Substitutions in an antibody Fv against a RelE family toxin

Target, a type II toxin-antitoxin system RelE family toxin from Ferroplasma acidiphilum (possibly one domain of it): MTFEIVLTNEAENFIKKCDKDIRNRILKSIRRLEDDPEIEKPLTSILTGLWSLRIVDYRAIYQIKNNKLTVVVIKIGHRKNVY

Starting Fv: VH: EVKLHQSGAELVNPGASVKISCKAPGYTFRRQPVEWVKQRPGHGLEWIGEIHLKKGLTNYNEKFKDKATFTADTSSNTAYMQLSSLTSDDSAVYYCAKDNLEYWGQGTTVTVSS VL: DIELTQSPSSMYASLGERVTITCKASQDKILQMNWFQQKPGKSPKTLIYHAALLLDGVPSRFSGSGSGQDYSLIISSLEFEDMGIYYCLQRDPYGVTFGGGTKLELK

The predicted pose of the binder on its target:
């Protein structure tokens, strides 16, 4: 089952400000959620229904909308200050 | 469309307990937490907490940890909230919600008699 | 807890007017910002999730914007059915809090 990826304005703006190499790495990692949105073990987000994807030094916070087959990427940032 | 159906209004005595049910569609029941919210005039809305139906994990607002208890029955796609040691401060409308507070039940009015 | 301050607490507006309601958070650690409408005696109806995303079935005259500590709900052209109370809510790593509400009444 394939999920559609939707970015919030905040997540999209973060990606636009990244260097090309970092942006490509982030986008490649996010595309993995299309086929397996539960690829990561959630930190505390399973309790809130939110998830965290590890991307080297970055984290992406996302919501899985199973009834819509959609992953909403809410926020992206450096792992020490994304949360 | 996500429809949440809650049990009916309750009139209860002080010191008693009440158990409110919230039935959700089976396709989302186990994948997303059920959240509970209290609303009374003059106090606004207050988040009580959530239960993740897979493995029965719970997360309570500290204010309500000694008042509310969450359970669930996955075979009937139903979440429950029990309120204990009822006082007049517990008189309110209680809502269940799903998908990170995007879909709300119709509410259950609890009235604690004096 | 992150405190949400809505402005105004109440307002009157005419049909066809542009309405803006604001929600200010006490901290910028917000993971979710939703807007919902509640009519008298009815349950909440979510309009906007994650600051700017419209829930399915919500009219396009509703929009949301903002980030960090400052968020807005906008009704581009007020309609009769838009009367009610509007709330913001936020989720952070520790829980959920709600704004105090904004009562919207037609002139």
């Amino acid at each position: 089952m394939t999920f559609e990826i939707v970015l919030t304005n905040e997540a999209e703006n973060f990606i636009k400000k990244c260097d090309k190499d970092i942006r490509n790495r982030i986008l490649k990692s996010i595309r993995r959620l299309e086929d397996d949105p539960e690829i990561e073990k959630p930190l505390t987000s399973i309790l809130t229904g939110l998830w965290s994807l590890r991307i080297v030094d970055y984290r992406a916070i996302y919501q899985i909308k199973n009834n819509k087959l959609t992953v909403v990427v809410i926020k992206i940032g450096h792992r020490k200050n994304v949360y | 469309e996500v429809k949440l159906h809650q049990s009916g209004a309750e009139l209860v005595n002080p010191g008693a307990s009440v158990k409110i049910s919230c039935k959700a569609p089976g396709y989302t029941f186990r994948r997303q937490p059920v959240e509970w919210v209290k609303q009374r005039p003059g106090h606004g809305l207050e988040w009580i907490g959530e239960i993740h139906l897979k493995k029965g994990l719970t997360n309570y607002n500290e204010k309500f940890k000694d008042k509310a208890t969450f359970t669930a029955d996955t075979s009937s796609n139903t979440a429950y909230m029990q309120l204990s040691s009822l006082t007049s401060d517990d008189s309110a409308v209680y809502y269940c919600a799903k998908d990170n507070l995007e879909y709300w039940g119709q509410g259950t009015t609890v009235t604690v008699s004096s | 807890d992150i405190e949400l301050t809505q402005s105004p607490s109440s307002m009157y507006a005419s049909l066809g007017e542009r309405v803006t309601i604001t929600c200010k958070a006490s901290q910028d650690k917000i993971l979710q910002m939703n807007w919902f409408q509640q009519k008298p005696g009815k349950s909440p109806k979510t309009l906007i999730y994650h600051a700017a995303l419209l829930l399915d079935g919500v009219p396009s005259r509703f929009s949301g914007s903002g980030s960090g500590q400052d968020y807005s709900l906008i009704i581009s052209s007020l309609e009769f059915e838009d009367m009610g109370i509007y709330y913001c809510l936020q989720r952070d790593p520790y829980g959920v809090t709600f704004g105090g509400g904004t009562k919207l009444e037609l002139k």

The site has two adjoining parts. One is made of loops, chiefly Ser45 to Leu50 and the tail ending in Tyr83. The other is a strand surface where nonpolar Val6, Val72 and Ile74 accompany Gln63, Lys65 and Lys75, with helical Lys68 nearby.

Binder residues carry H: (heavy chain) or L: (light chain), and target residues have no prefix. Numbering is sequential along each chain. Each step modifies the template, meaning the best design so far. All structures and outcomes are computed, so experiments might tell a different story.

1. L:L31K, in CDR-L1, is predicted to bind far worse than the starting template. L:Leu31 rests against Leu50 and Tyr83, whereas the lysine variant cannot be placed reliably on the target. A charge is probably unwelcome on this nonpolar patch, though there are no dependable new contacts to confirm it.

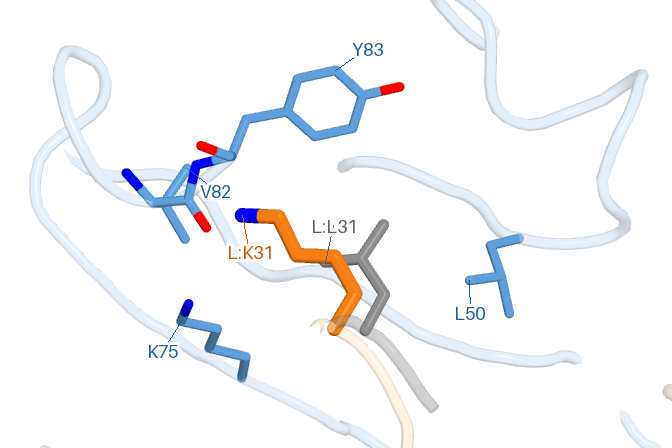
L:L31K laid onto the template's pose near Leu50, Lys75 and Tyr83, with the old side chain gray, the new one orange and target residues blue. These views use one predicted model apiece and draw its polar contacts as dashes; only those that persist from model to model count as bonds in the text.

2. H:L57E in CDR-H2 with H:Y103E in CDR-H3 underperforms in silico. Neither residue at H:57 holds a steady contact, and the second substitution removes only a faint touch on Lys68. Elsewhere, H:Pro33 leaves Gly49 and H:Glu102 loses its hydrogen bond to Gln63. The cost may therefore be indirect, and it cannot be assigned to either glutamate.

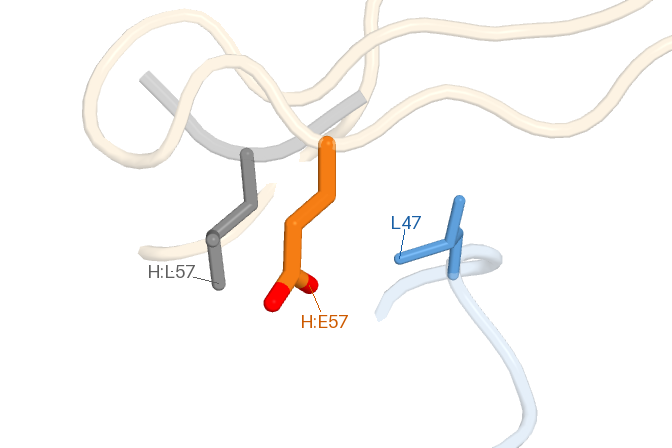
H:L57E, shown with Leu47.

3. The CDR-L3 pair L:R91I and L:P93G is expected to hurt badly. L:Arg91 lies against Thr48 and L:Pro93 against Tyr83, while their replacements only graze the target. The hydrogen bond from H:Glu50 to the Thr48 backbone also disappears. Trading rigid proline for flexible glycine may loosen the loop, but losing the arginine could matter as much.

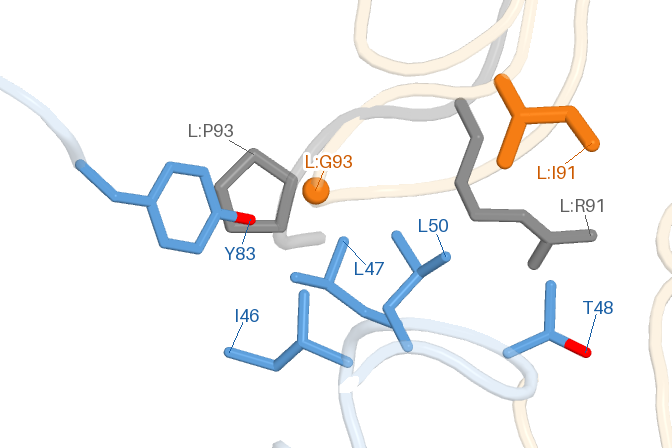
L:R91I and L:P93G, with Ile46, Leu47, Thr48 and Tyr83.

4. With H:D99N in CDR-H3 and L:L31F, the Fv is predicted to bind worse. H:99 stays at the fringe of the interface. The phenylalanine keeps Leu50 and Tyr83 and also reaches Ile61 and Lys75, but L:Pro93 loses its packing against Tyr83. The larger ring may crowd this corner, although the lost aspartate charge is another possible cause.

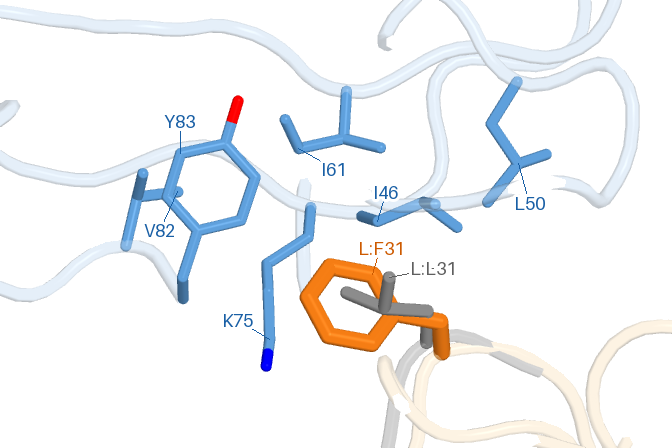
L:L31F among Leu50, Ile61, Lys75 and Tyr83.

5. H:H52N, in CDR-H2, leaves predicted binding about the same. The histidine only brushes Ser45 and Gly49, while asparagine sits against Thr48 and hydrogen bonds to it. H:Lys54 gains a salt bridge with Glu38, and H:Lys55 meets Pro42. These gains seem to be offset, as H:Asn100 loses its bond to Gln63 and L:Pro93 its packing with Tyr83. The starting design remains the template.

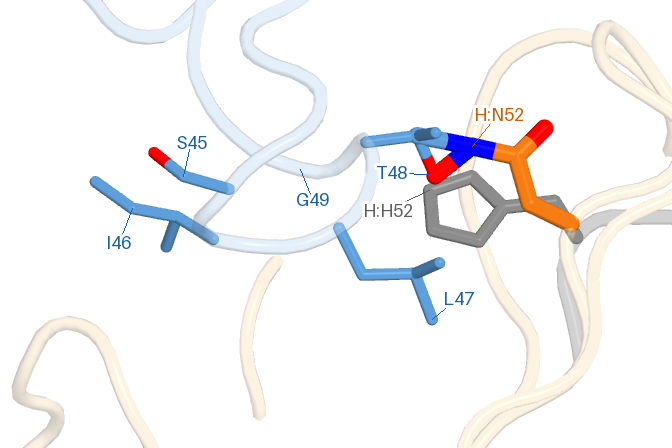
H:H52N beside the target loop from Ser45 to Gly49.

6. H:P33S in CDR-H1 with H:E50H in CDR-H2 outperforms the template in silico. Serine gives up most of the proline's contact with Thr48 and Gly49. Where H:Glu50 meets Leu47 and bonds to the Thr48 backbone, histidine meets Ile46 and bonds to the Ser45 backbone. Framework H:Trp47 now also lies against Ile46, and new hydrogen bonds join H:Asn59 to Ser45 and L:Tyr49 to Lys68. A better fit around Ser45 and Ile46 plausibly explains the gain. Both substitutions enter the template.

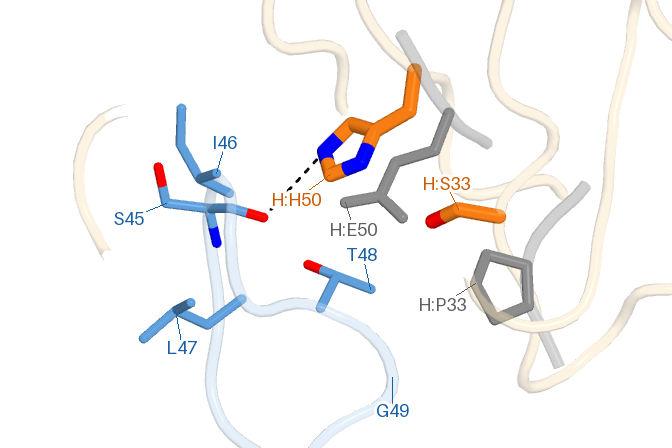
H:E50H and H:P33S, with target residues Ser45 to Gly49.

7. Combining L:L53P in CDR-L2 with L:Y94L in CDR-L3 is expected to hurt. L:Leu53 covers Val6 and Val72, but proline makes no lasting contact, and L:Asp56 stops packing against Lys68. Either residue at L:94 just skims Ile46. New contacts elsewhere with Ile46, Val72 and Lys75 apparently do not compensate. The lost leucine is the likelier cause, though this pair does not isolate it.

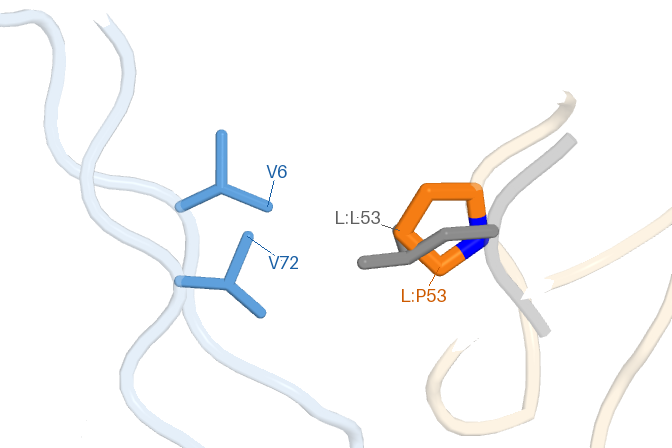
L:L53P, with Val6 and Val72.

8. The CDR-L3 variant L:D92H is predicted to bind better. Aspartate and histidine both make only glancing contact with Ile46 and Leu47, so direct contacts do not explain the result. Elsewhere, H:His50 settles against Thr48 and L:Lys29 against Tyr83, which suggests an effect on how the loops sit. This variant becomes the template.

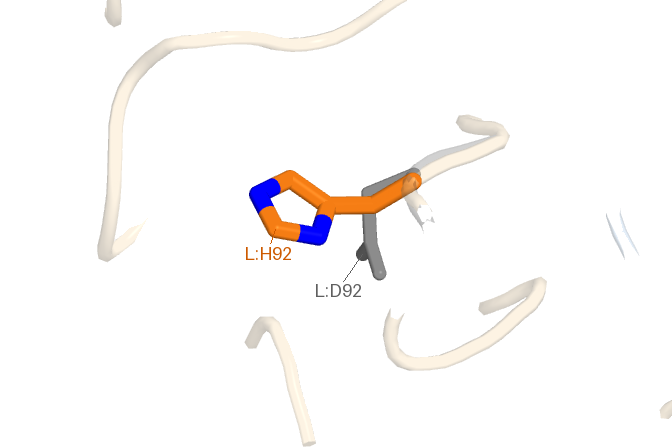
L:D92H, with no target residue near enough to be drawn.

9. Reverting with H:H50E while adding L:K29I in CDR-L1 underperforms by a wide margin in silico. In the template, H:His50 engages the Ser45 backbone and Thr48, and L:Lys29 leans on Tyr83. The variant has no trustworthy modelled pose. Disturbing contacts with both target loops at once may be responsible, but the two effects cannot be separated.

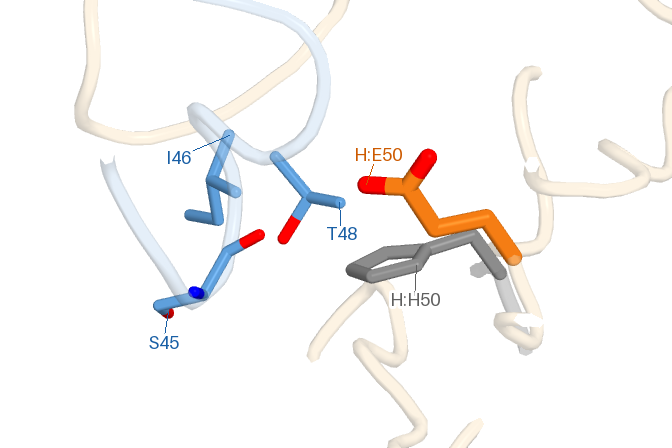
H:H50E laid onto the template's pose, with Ser45, Ile46 and Thr48.

10. L:L53A alone is predicted to bind far worse. The leucine spans Val6 and Val72, and alanine keeps no steady contact with the target. Together with the proline in step 7, this suggests that the position needs a nonpolar side chain long enough to shield the two valines from water.

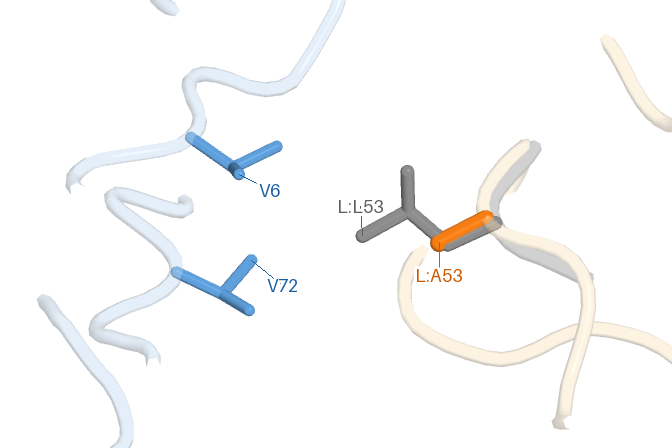
L:L53A, with Val6 and Val72.

11. In CDR-H3, H:N100P with H:E102D is expected to hurt greatly. Proline lies against Gly49 and Gln63 but lacks the asparagine's hydrogen bonds to Gln63 and the Thr48 backbone. Aspartate preserves the glutamate's bond to Gln63 and salt bridge with Lys65. H:Ser33 gains a bond to Thr48, while L:Lys29 leaves Tyr83. These changes do not clearly account for so large a loss. Proline may strain the short loop, or the shorter acid may reach its partners awkwardly.

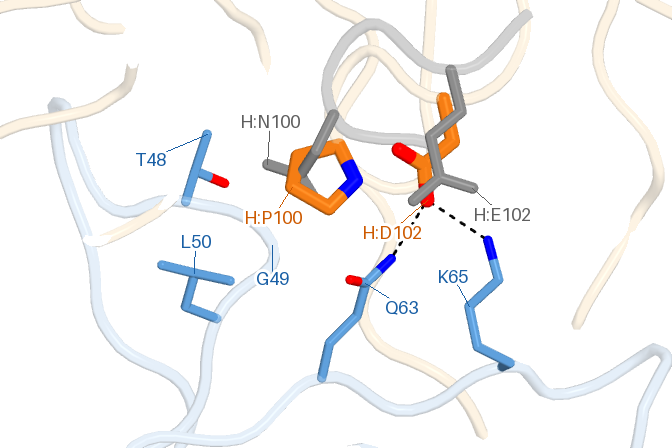
H:N100P and H:E102D, with Thr48, Gly49, Gln63 and Lys65.

12. L:A52I in CDR-L2 plus L:G95P in CDR-L3 heavily underperforms in silico. The original small residues scarcely reach Asn9 and Ile46, respectively, and the variant's placement is too uncertain to read contacts from. Added bulk at L:52 or a constrained backbone at L:95 could each distort a loop.

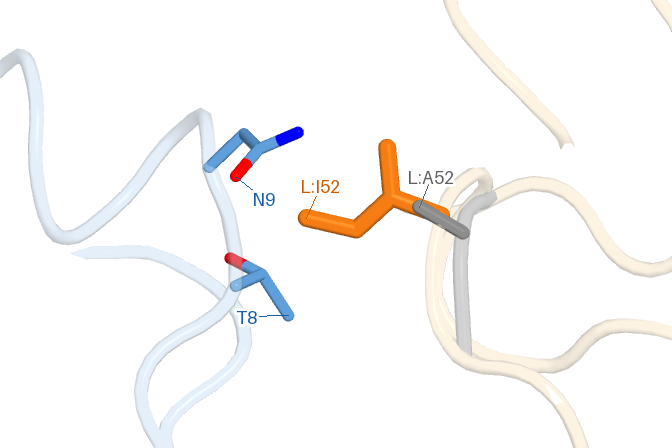
L:A52I laid onto the template's pose, with Thr8 and Asn9.

13. H:N100L is expected to help. Leucine gives up the asparagine's hydrogen bonds to Thr48 and Gln63 and instead nestles against Gly49, Leu50 and Gln63. L:Leu31 also gains contact with Leu50. Polar groups must shed water to form interface bonds, so nonpolar cover around Leu50 may be worth more here. This also argues that the missing bonds alone do not explain step 11. The substitution is carried forward.

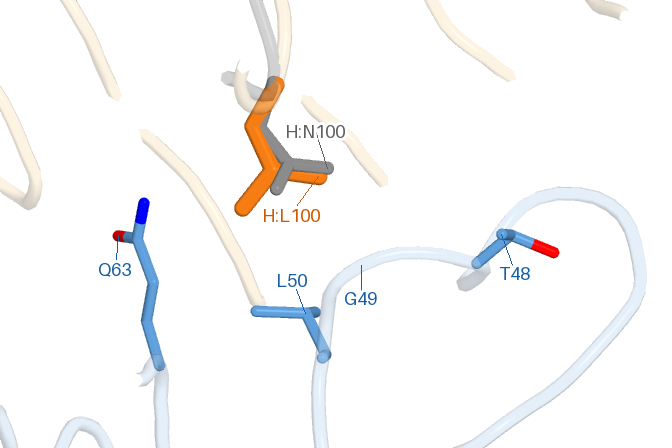
H:N100L, with Thr48, Gly49, Leu50 and Gln63.

14. The reversion H:S33P roughly matches the template in silico. Proline restores packing against Thr48, which serine only grazes. H:His50 gains Ile46 and H:His52 gains Thr48, while L:Arg91 loses Ile46. The tie points to H:E50H as the useful half of step 6, although the background has since changed. Serine stays.

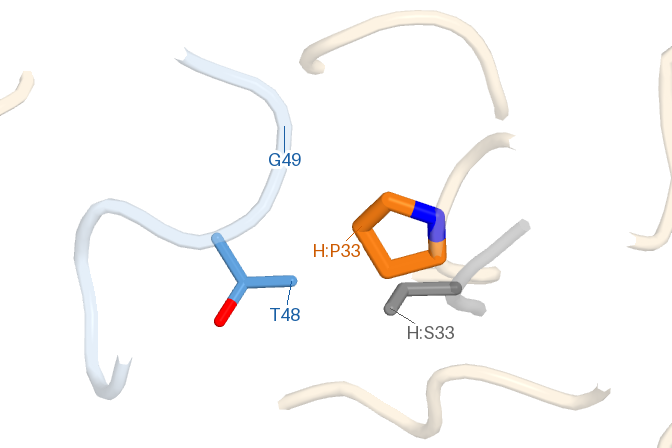
H:S33P, with Thr48 and Gly49.

15. H:N59D, in CDR-H2, is expected to make little difference. Aspartate keeps the contact with Ser45 and adds a hydrogen bond to it, and H:His50 also packs there. The new bond may merely replace one to water. The template keeps its asparagine.

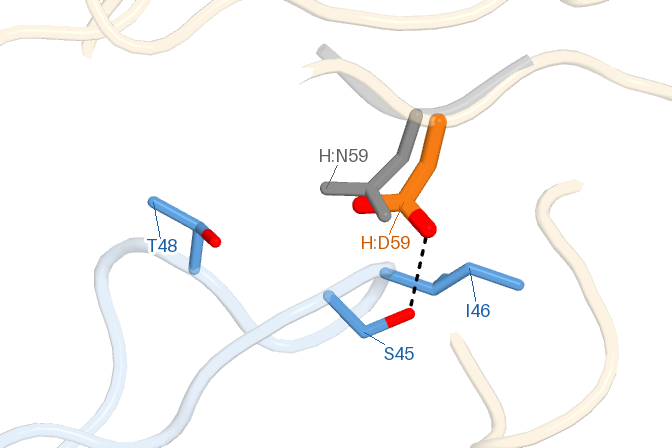
H:N59D, with Ser45, Ile46 and Thr48.

16. L:L31R is predicted to bind far worse. Arginine retains the leucine's contacts with Leu47 and Tyr83 and adds hydrogen bonds to the backbone of Asn81, Val82 and Tyr83. However, it loses Leu50 and brings a positive charge close to Lys75. Repulsion and poorer nonpolar packing probably outweigh the new bonds, which would also fit the lysine in step 1.

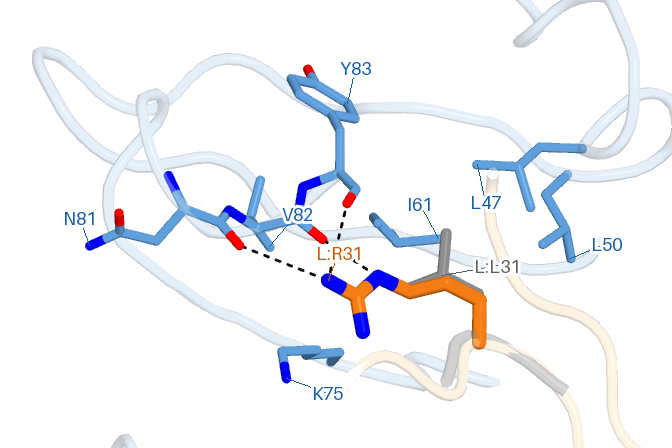
L:L31R, with Leu47, Leu50, Lys75 and Asn81 to Tyr83.

The best design overall is the template from step 13, which carries H:P33S, H:E50H, H:N100L and L:D92H. It far outperforms the starting Fv in silico, and its interface is modelled with confidence.

Final Fv: VH: EVKLHQSGAELVNPGASVKISCKAPGYTFRRQSVEWVKQRPGHGLEWIGHIHLKKGLTNYNEKFKDKATFTADTSSNTAYMQLSSLTSDDSAVYYCAKDLLEYWGQGTTVTVSS VL: DIELTQSPSSMYASLGERVTITCKASQDKILQMNWFQQKPGKSPKTLIYHAALLLDGVPSRFSGSGSGQDYSLIISSLEFEDMGIYYCLQRHPYGVTFGGGTKLELK

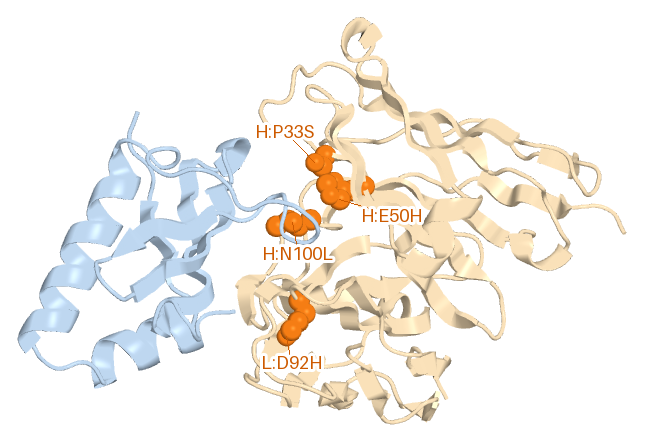
The final complex, with the target pale blue, the binder pale orange and side chains that differ from the start as orange spheres.

Along the target loop from Ser45 to Leu50, the predictions favor close packing. Histidine at H:50 bonds to the Ser45 backbone and lies against Thr48, while H:Trp47 and L:Arg91 meet Ile46, the arginine also bonding to its backbone. Leucines at H:100 and L:31 cover Leu50, and L:Leu31 shares Leu47 and Tyr83 with L:Pro93. Histidine is preferred to aspartate at L:92, apparently for indirect reasons.

On the strand surface, the favored design has a leucine at L:53 over Val6 and Val72, and L:His50 against Ile74 with a bond to Gln63. Acids face the lysines: H:Glu102 pairs with Lys65 and bonds to Gln63, and L:Asp56 pairs with Lys68.

The predictions most clearly disfavor a positive charge at L:31 and a short side chain at L:53. Adding or removing proline in either CDR3 also looks risky, though that evidence comes only from paired substitutions. Extra hydrogen bonds are a poor guide here, since those made from H:52, H:59 and L:31 bring no predicted gain.